# Shaping a nanobody against an archaeal FlaD/E protein

Our target was an archaeal flagella protein from Halobacteria, containing a FlaD/E domain. The site was a mostly helical surface, and the binder was a nanobody of 118 residues.

Target sequence: MSAEGEDRDARIEALGDRAREERERFDPPSDPDERALSYLREGLWPVLAVYIEARSSGERLSRAEHAALEDALNEWLELYALCYGVGIDSEFSVRETAELFVETHNIRDTAQLLTHVPARR

Starting nanobody: EVQLVESGGGLVQAGGSLRLSCAASGSLFGLGDMRWYRQAPGKQRELVASITSDGSADYVDSVKGRFTISRDNAENTLYLQMNSLKPEDTAVYYCWDEWASYIFGEYWGQGTQVTVSS

Predicted complex (target, then binder):
């Protein structure tokens, strides 16, 4: 019974682990926009998807799950900024990030608005 | 990676039927609205049918009663059952996903060609 259950905690943990592994191997990209967008689509979005799915189904995230999601979210945003050569100390909440994403209808605009990276023209 | 891949098109005689499929990959399926659009040669892409995340369907007048949109969240697939096909239904058919648009912007696959001969 328990061995067949969906394990959301493992999914969240993997997202954080992937971000930390990517950080350890980080090499400045020749095309910052392409790499940054891939981090948003493959890192930031899956974190937001877990949060949004839980909220839309009425499920409660545990305190540990919520903290792990926020850790993963901020690691992916820091990686996003590093693509442009910018180090940030990212401390955004998953709730506020998800709300901004819903408002902008655009994952790239969300990241830029939160981080101010790259600088607006 | 998120992909929307249309299939099921072909050549049929007027009065015939086809079932189109759109396979969706990634974590987007089931979260938002999905739609079928079509584009005939020399014309603008137009909405054909839409379905909400909870299964409520809507259709343009020209296809009501002939086409049925449906979704299978377990298989991550969107369908369009097209009956009583007419030559004016000839077009390339595209699926669309609300959350894909949020992540990738305007996003269209290759589509699937439907050709209805008289």
């Amino acid at each position: 019974m328990s061995a067949e259950g969906e394990d959301r905690d493992a999914r969240i943990e993997a997202l954080g682990d992937r971000a930390r592994e990517e950080r350890e191997r980080f090499d400045p990209p020749s095309d910052p926009d392409e790499r940054a967008l891939s981090y948003l689509r493959e890192g930031l979005w899956p974190v937001l998807a877990v949060y949004i799915e839980a909220r839309s189904s009425g499920e409660r995230l545990s305190r540990a799950e919520h903290a792990a999601l926020e850790d993963a979210l901020n690691e992916w945003l820091e990686l996003y900024a590093l693509c442009y050569g910018v180090g940030i100390d990212s401390e955004f909440s998953v709730r506020e990030t998800a709300e901004l994403f819903v408002e902008t209808h655009n994952i790239r605009d969300t990241a830029q608005l939160l981080t101010h990276v790259p600088a607006r023209r | 990676e998120v992909q929307l891949v249309e299939s099921g098109g072909g050549l049929v005689q007027a009065g015939g039927s086809l079932r189109l499929s759109c396979a969706a990959s990634g974590s987007l399926f089931g979260l938002g609205d999905m739609r079928w659009y079509r584009q005939a040669p020399g014309k603008q892409r137009e909405l054909v049918a839409s379905i909400t995340s909870d299964g409520s369907a809507d259709y343009v007048d020209s296809v009501k009663g002939r086409f049925t949109i449906s979704r299978d969240n377990a298989e991550n697939t969107l369908y369009l059952q097209m009956n009583s096909l007419k030559p004016e239904d000839t077009a390339v058919y595209y699926c669309w996903d609300e959350w894909a648009s949020y992540i990738f912007g305007e996003y269209w696959g290759q589509g699937t060609q439907v050709t209805v001969s008289s």

Residues are numbered sequentially along each chain, not by an antibody scheme. Every structure and binding change here is a computational prediction, not an observation.

On the target, helices supplied Arg41, Trp45, Ala49, Ile52, Glu53, Ser56, Phe101, Val102 and Ile107, while His105 and Asn106 lay in a loop. The nanobody met this site with Leu28 and Leu31 of its CDR1 loop, and Trp99, Tyr102, Ile103 and Phe104 of CDR3. Each swap was made in the nanobody and compared with the working design, the best one up to that point.

## 1. Tyr102→Ser

We began with Tyr102→Ser in CDR3, and predicted binding worsened. The tyrosine had rested against the target's Phe101 and His105, its backbone hydrogen-bonded to that of the target's Ile107. With serine, the nanobody could not be placed reliably, perhaps because so small a side chain could not cover the two target rings.

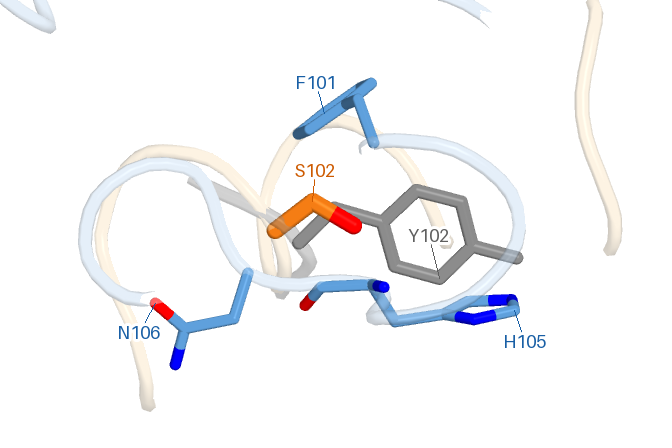
Nanobody Tyr102→Ser beside the target's Phe101, His105 and Asn106, with the old side chain gray, the new one orange and target residues blue. Throughout, dashed lines are the polar contacts of just the one model drawn; the text goes by what most predictions agree on, which may be fewer bonds.

## 2. Tyr102→Lys

Consider Tyr102→Lys, which lowered the modelled affinity. Lysine had the length to reach the target's Phe101 and His105, but offered a flexible, charged chain in place of a flat ring. No dependable pose emerged, suggesting that reach was not enough.

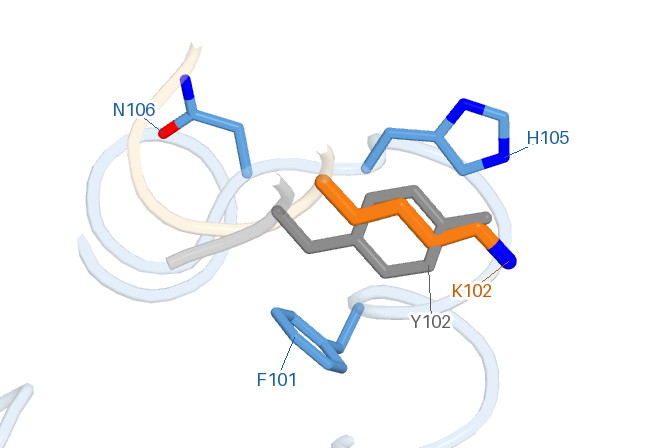
Nanobody Tyr102→Lys, laid onto the earlier design's pose, near the target's Phe101, His105 and Asn106.

## 3. Tyr102→Asn

With Tyr102→Asn, binding was expected to decrease, and the placement was uncertain. Asparagine's short amide could form hydrogen bonds, but probably supplied too little nonpolar surface for the target's Phe101.

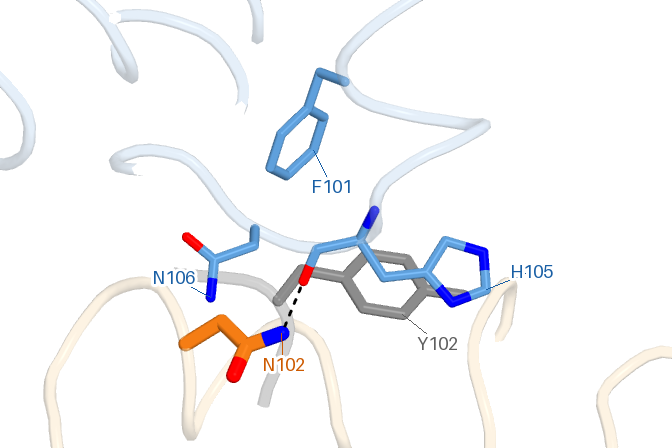
Nanobody Tyr102→Asn near the target's Phe101, His105 and Asn106.

## 4. Tyr102→Pro

For Tyr102→Pro, the prediction was weaker binding, with no settled pose. Besides removing the aromatic ring, proline restricts the backbone and lacks an amide hydrogen, so it may also have disturbed the pairing with the target's Ile107.

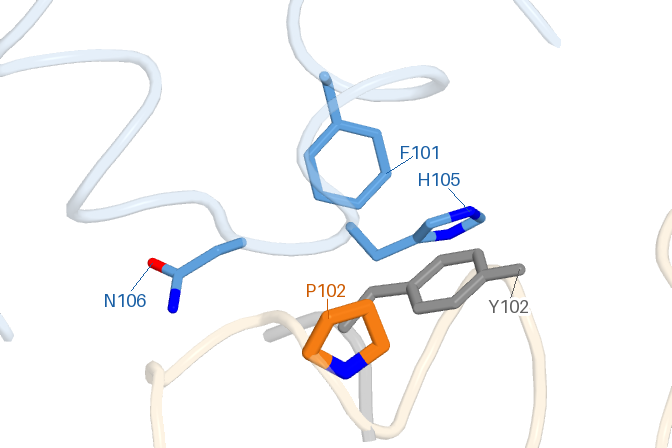
Nanobody Tyr102→Pro near the target's Phe101, His105 and Asn106.

## 5. Leu28→Ile

Now take Leu28→Ile in CDR1: computed affinity fell. Leucine had leaned on the target's Trp45, whereas the variant had no trustworthy pose. The two side chains are isomers, but isoleucine branches closer to the backbone, so shape was the likely issue.

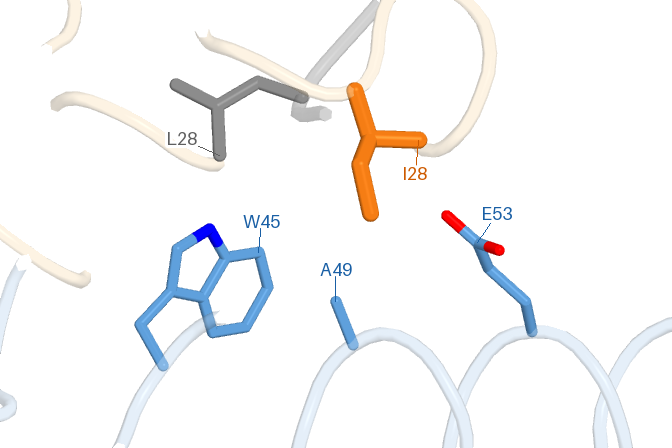
Nanobody Leu28→Ile, laid onto the earlier design's pose, near the target's Trp45, Ala49 and Glu53.

## 6. Trp99→Ser

Once Trp99→Ser was made in CDR3, expected binding dropped. The tryptophan had bridged the target's Trp45, Ile52 and Phe101. Serine presumably left that hydrophobic patch uncovered, and the complex became uncertain.

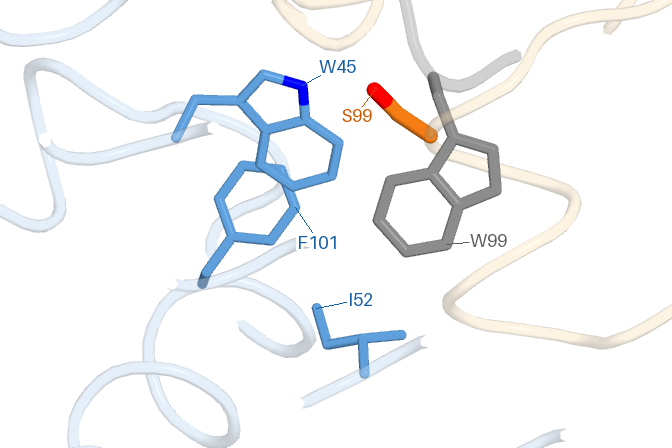
Nanobody Trp99→Ser near the target's Trp45, Ile52 and Phe101.

## 7. Ile103→Met

Next came Ile103→Met in CDR3, and predicted binding suffered. Isoleucine had lain against the target's Arg41 and Trp45, while methionine gave no clear arrangement. Although still hydrophobic, its longer, unbranched chain may have fitted the space poorly.

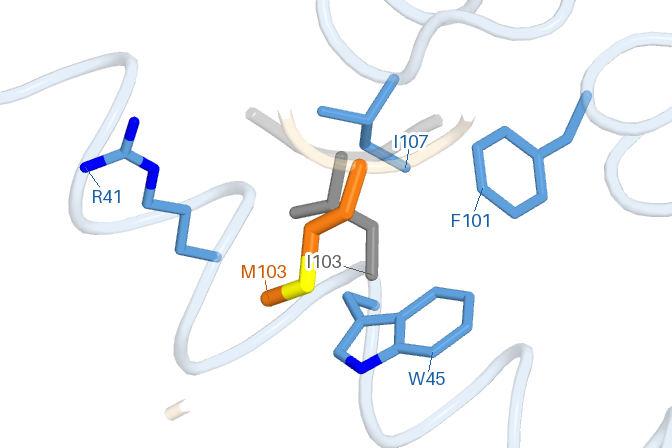
Nanobody Ile103→Met near the target's Arg41, Trp45, Phe101 and Ile107.

## 8. Tyr102→Gln

Consider Tyr102→Gln, for which modelled affinity was lower and the pose unresolved. Glutamine reaches farther than asparagine, yet its amide apparently could not replace the ring against the target's Phe101 and His105 either.

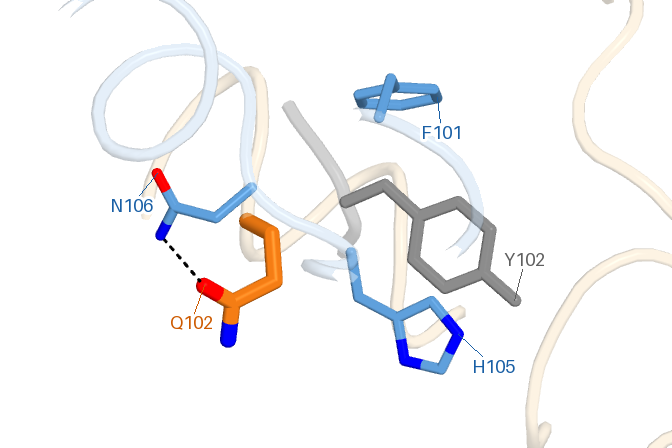
Nanobody Tyr102→Gln near the target's Phe101, His105 and Asn106.

## 9. Trp99→Met

With Trp99→Met, binding was expected to weaken, and no reliable pose was found. Taken with the serine result, this suggested that spanning the target's Trp45, Ile52 and Phe101 took the breadth of tryptophan's indole ring, beyond hydrophobicity alone.

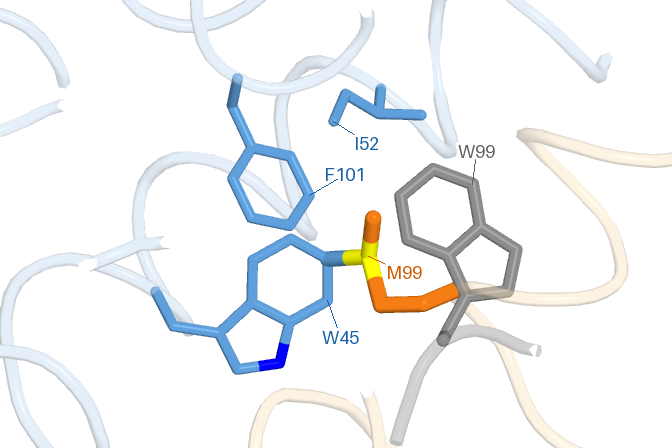
Nanobody Trp99→Met near the target's Trp45, Ile52 and Phe101.

## 10. Phe104→Trp

For Phe104→Trp in CDR3, predicted binding improved. Both rings lay against the target's Arg41, so the partner was unchanged. A plausible reason was that the larger, electron-rich indole offered a better face to arginine's positive charge. This variant became the working design.

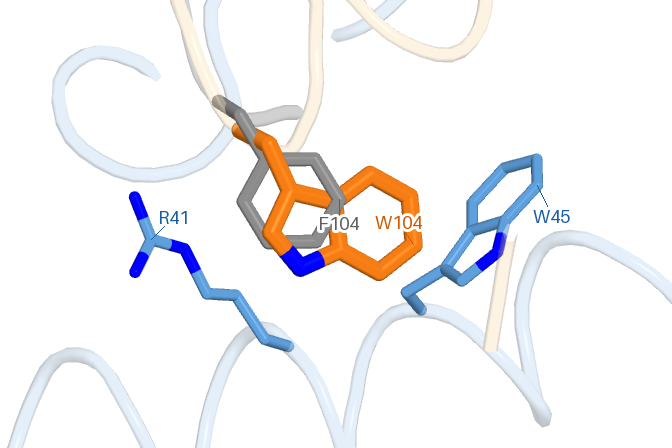
Nanobody Phe104→Trp near the target's Arg41 and Trp45.

## 11. Tyr102→His

Now take Tyr102→His, which lowered computed affinity sharply and left the pose in doubt. Histidine is aromatic, but smaller and more polar than tyrosine. Evidently not every ring would do against the target's Phe101 and His105.

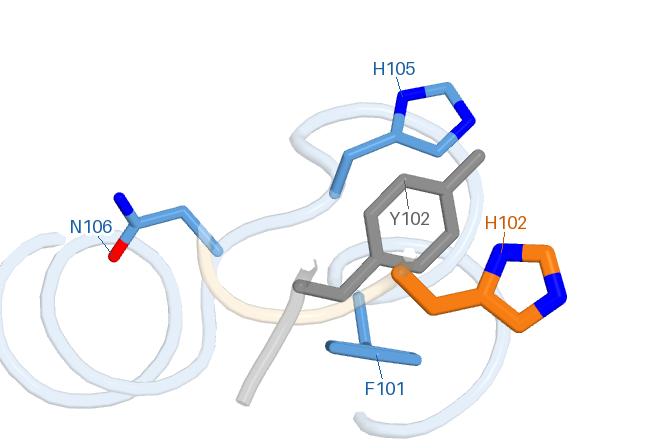
Nanobody Tyr102→His near the target's Phe101, His105 and Asn106.

## 12. Ile103→Val

Once Ile103→Val was made, binding was expected to increase. In the working design, isoleucine touched the target's Arg41, Trp45 and Phe101, and its backbone hydrogen-bonded to Arg41. Valine gave up Phe101 but kept the rest. Meanwhile, the nanobody's Trp99 reached the target's Val102, and its Trp104 reached the target's Trp45. Trimming the side chain while keeping its branch may have let these neighbours settle closer. The swap was carried forward alongside Trp104.

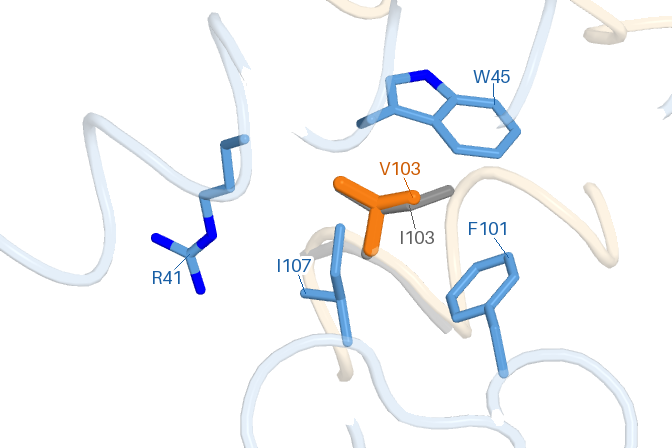
Nanobody Ile103→Val near the target's Arg41, Trp45, Phe101 and Ile107.

## 13. Tyr102→Leu

Next came Tyr102→Leu, and predicted binding was far worse, with no convincing pose. Leucine was hydrophobic but lacked a flat face for the target's Phe101 and His105. Together, the swaps here pointed to a need for tyrosine's large ring, possibly with its hydroxyl.

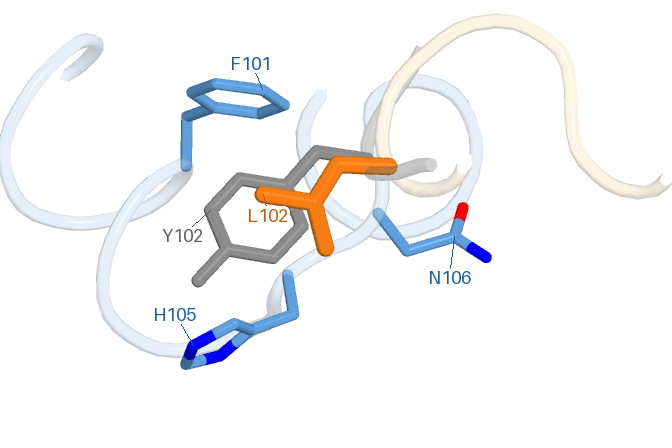
Nanobody Tyr102→Leu near the target's Phe101, His105 and Asn106.

## 14. Val103→Ser

Consider Val103→Ser: modelled affinity fell steeply, and the placement became unreliable. Serine could in principle keep the backbone hydrogen bond to the target's Arg41, but lacked valine's methyl groups for packing against Arg41 and Trp45. The position seemed to want something compact, branched and nonpolar.

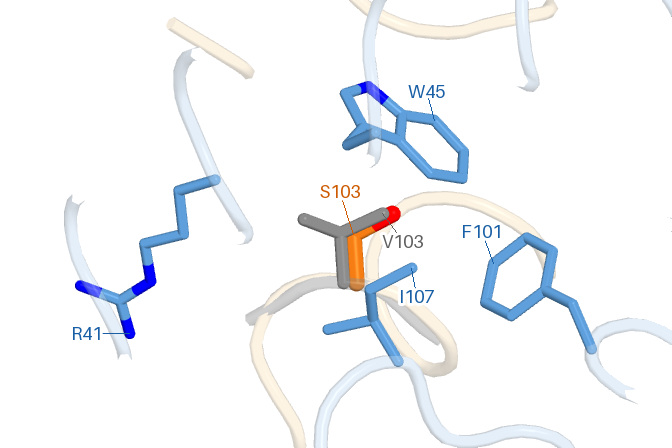
Nanobody Val103→Ser near the target's Arg41, Trp45, Phe101 and Ile107.

## 15. Glu98→Ala

With Glu98→Ala in CDR3, expected binding rose. Neither residue had a lasting contact with the target, although the nanobody's Val103 gained one with the target's Ile107. Removing a charged side chain might have let the loop sit differently, but the contacts did not establish the cause. Ala98 joined Val103 and Trp104 in the working design.

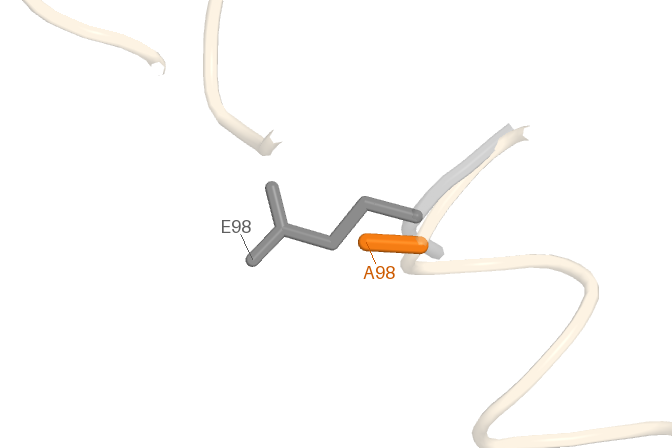
Nanobody Glu98→Ala, with no target residue close enough to be drawn.

## 16. Leu28→Ile

We returned to Leu28→Ile in the updated working design, and predicted binding worsened. Leucine by now lay along the target's Trp45, Ala49, Ile52 and Glu53. Isoleucine kept Trp45 and Ile52 but lost Ala49 and Glu53, supporting the idea that leucine's shape followed this helix better.

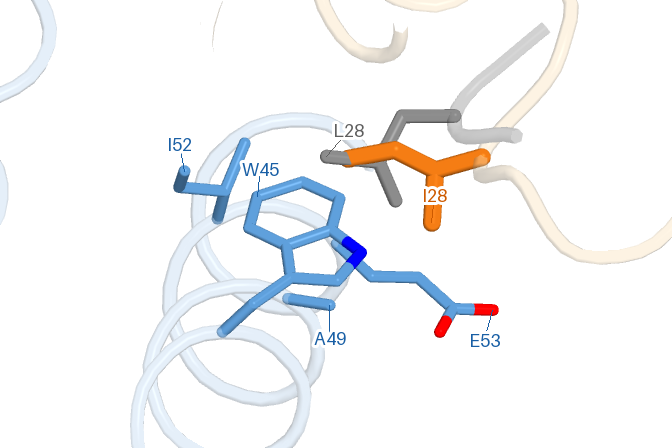
Nanobody Leu28→Ile near the target's Trp45, Ala49, Ile52 and Glu53.

## 17. Asp58→Asn

Now take Asp58→Asn in CDR2, which left computed affinity about level. Neither side chain engaged the target consistently, so removing the charge probably mattered little. The working design kept Asp58.

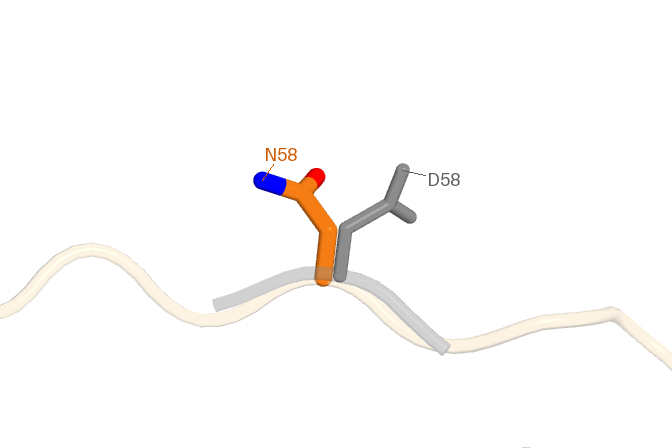
Nanobody Asp58→Asn, with no target residue close enough to be drawn.

## 18. Ala100→Leu

With Ala100→Leu in CDR3, binding was expected to stay about the same. Despite lying close in sequence to the nanobody's Trp99 and Tyr102, neither residue made steady contact with the target. The extra bulk apparently found no partner, and Ala100 stayed.

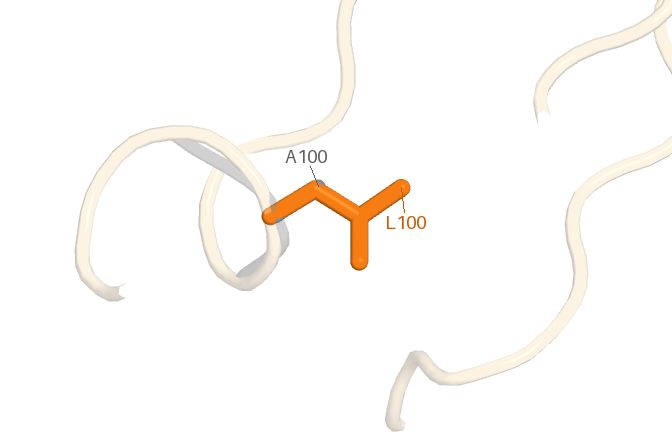
Nanobody Ala100→Leu, with no target residue close enough to be drawn.

## What this target wants

The best design combined Glu98→Ala, Ile103→Val and Phe104→Trp. It was predicted to bind far better than the starting nanobody, although its modelled interface was only moderately certain.

Final nanobody: EVQLVESGGGLVQAGGSLRLSCAASGSLFGLGDMRWYRQAPGKQRELVASITSDGSADYVDSVKGRFTISRDNAENTLYLQMNSLKPEDTAVYYCWDAWASYVWGEYWGQGTQVTVSS

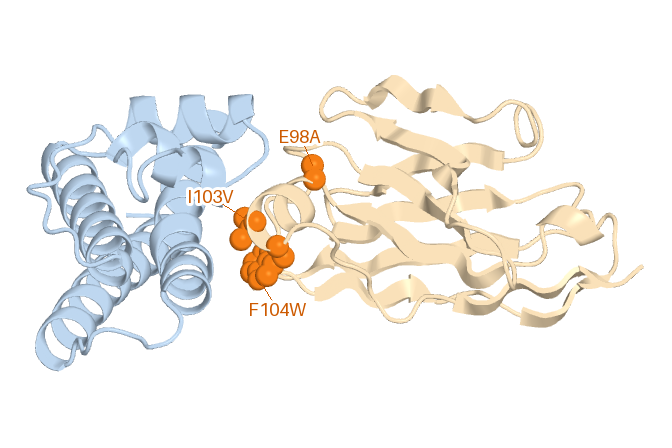
The whole final complex, with the target pale blue, the nanobody pale orange and side chains that differ from the start as orange spheres.

The predictions favored large aromatic side chains at three CDR3 positions. Trp99 covered the target's Trp45, Ile52, Phe101 and Val102, and Trp104 lay against the target's Arg41 and Trp45. The nanobody's Tyr102 met the target's Phe101 and His105, with a hydrogen bond to His105 and a backbone pairing with Ile107.

Elsewhere, they favored closely fitting aliphatic residues. The nanobody's Val103 nestled among the target's Arg41, Trp45, Phe101 and Ile107, its backbone hydrogen-bonded to Arg41. In CDR1, Leu28 followed the target helix from Trp45 to Glu53, while Leu31 touched the target's Ser56 but was never varied. Away from direct contact, alanine was preferred to glutamate at nanobody position 98, and the swaps at 58 and 100 made little difference.

The predictions argued against giving up the nanobody's large rings at 99 and 102, putting a long or polar side chain at 103, or moving the branch of Leu28. Hydrophobicity alone did not seem to satisfy this surface: the models favored the matching shape at each position.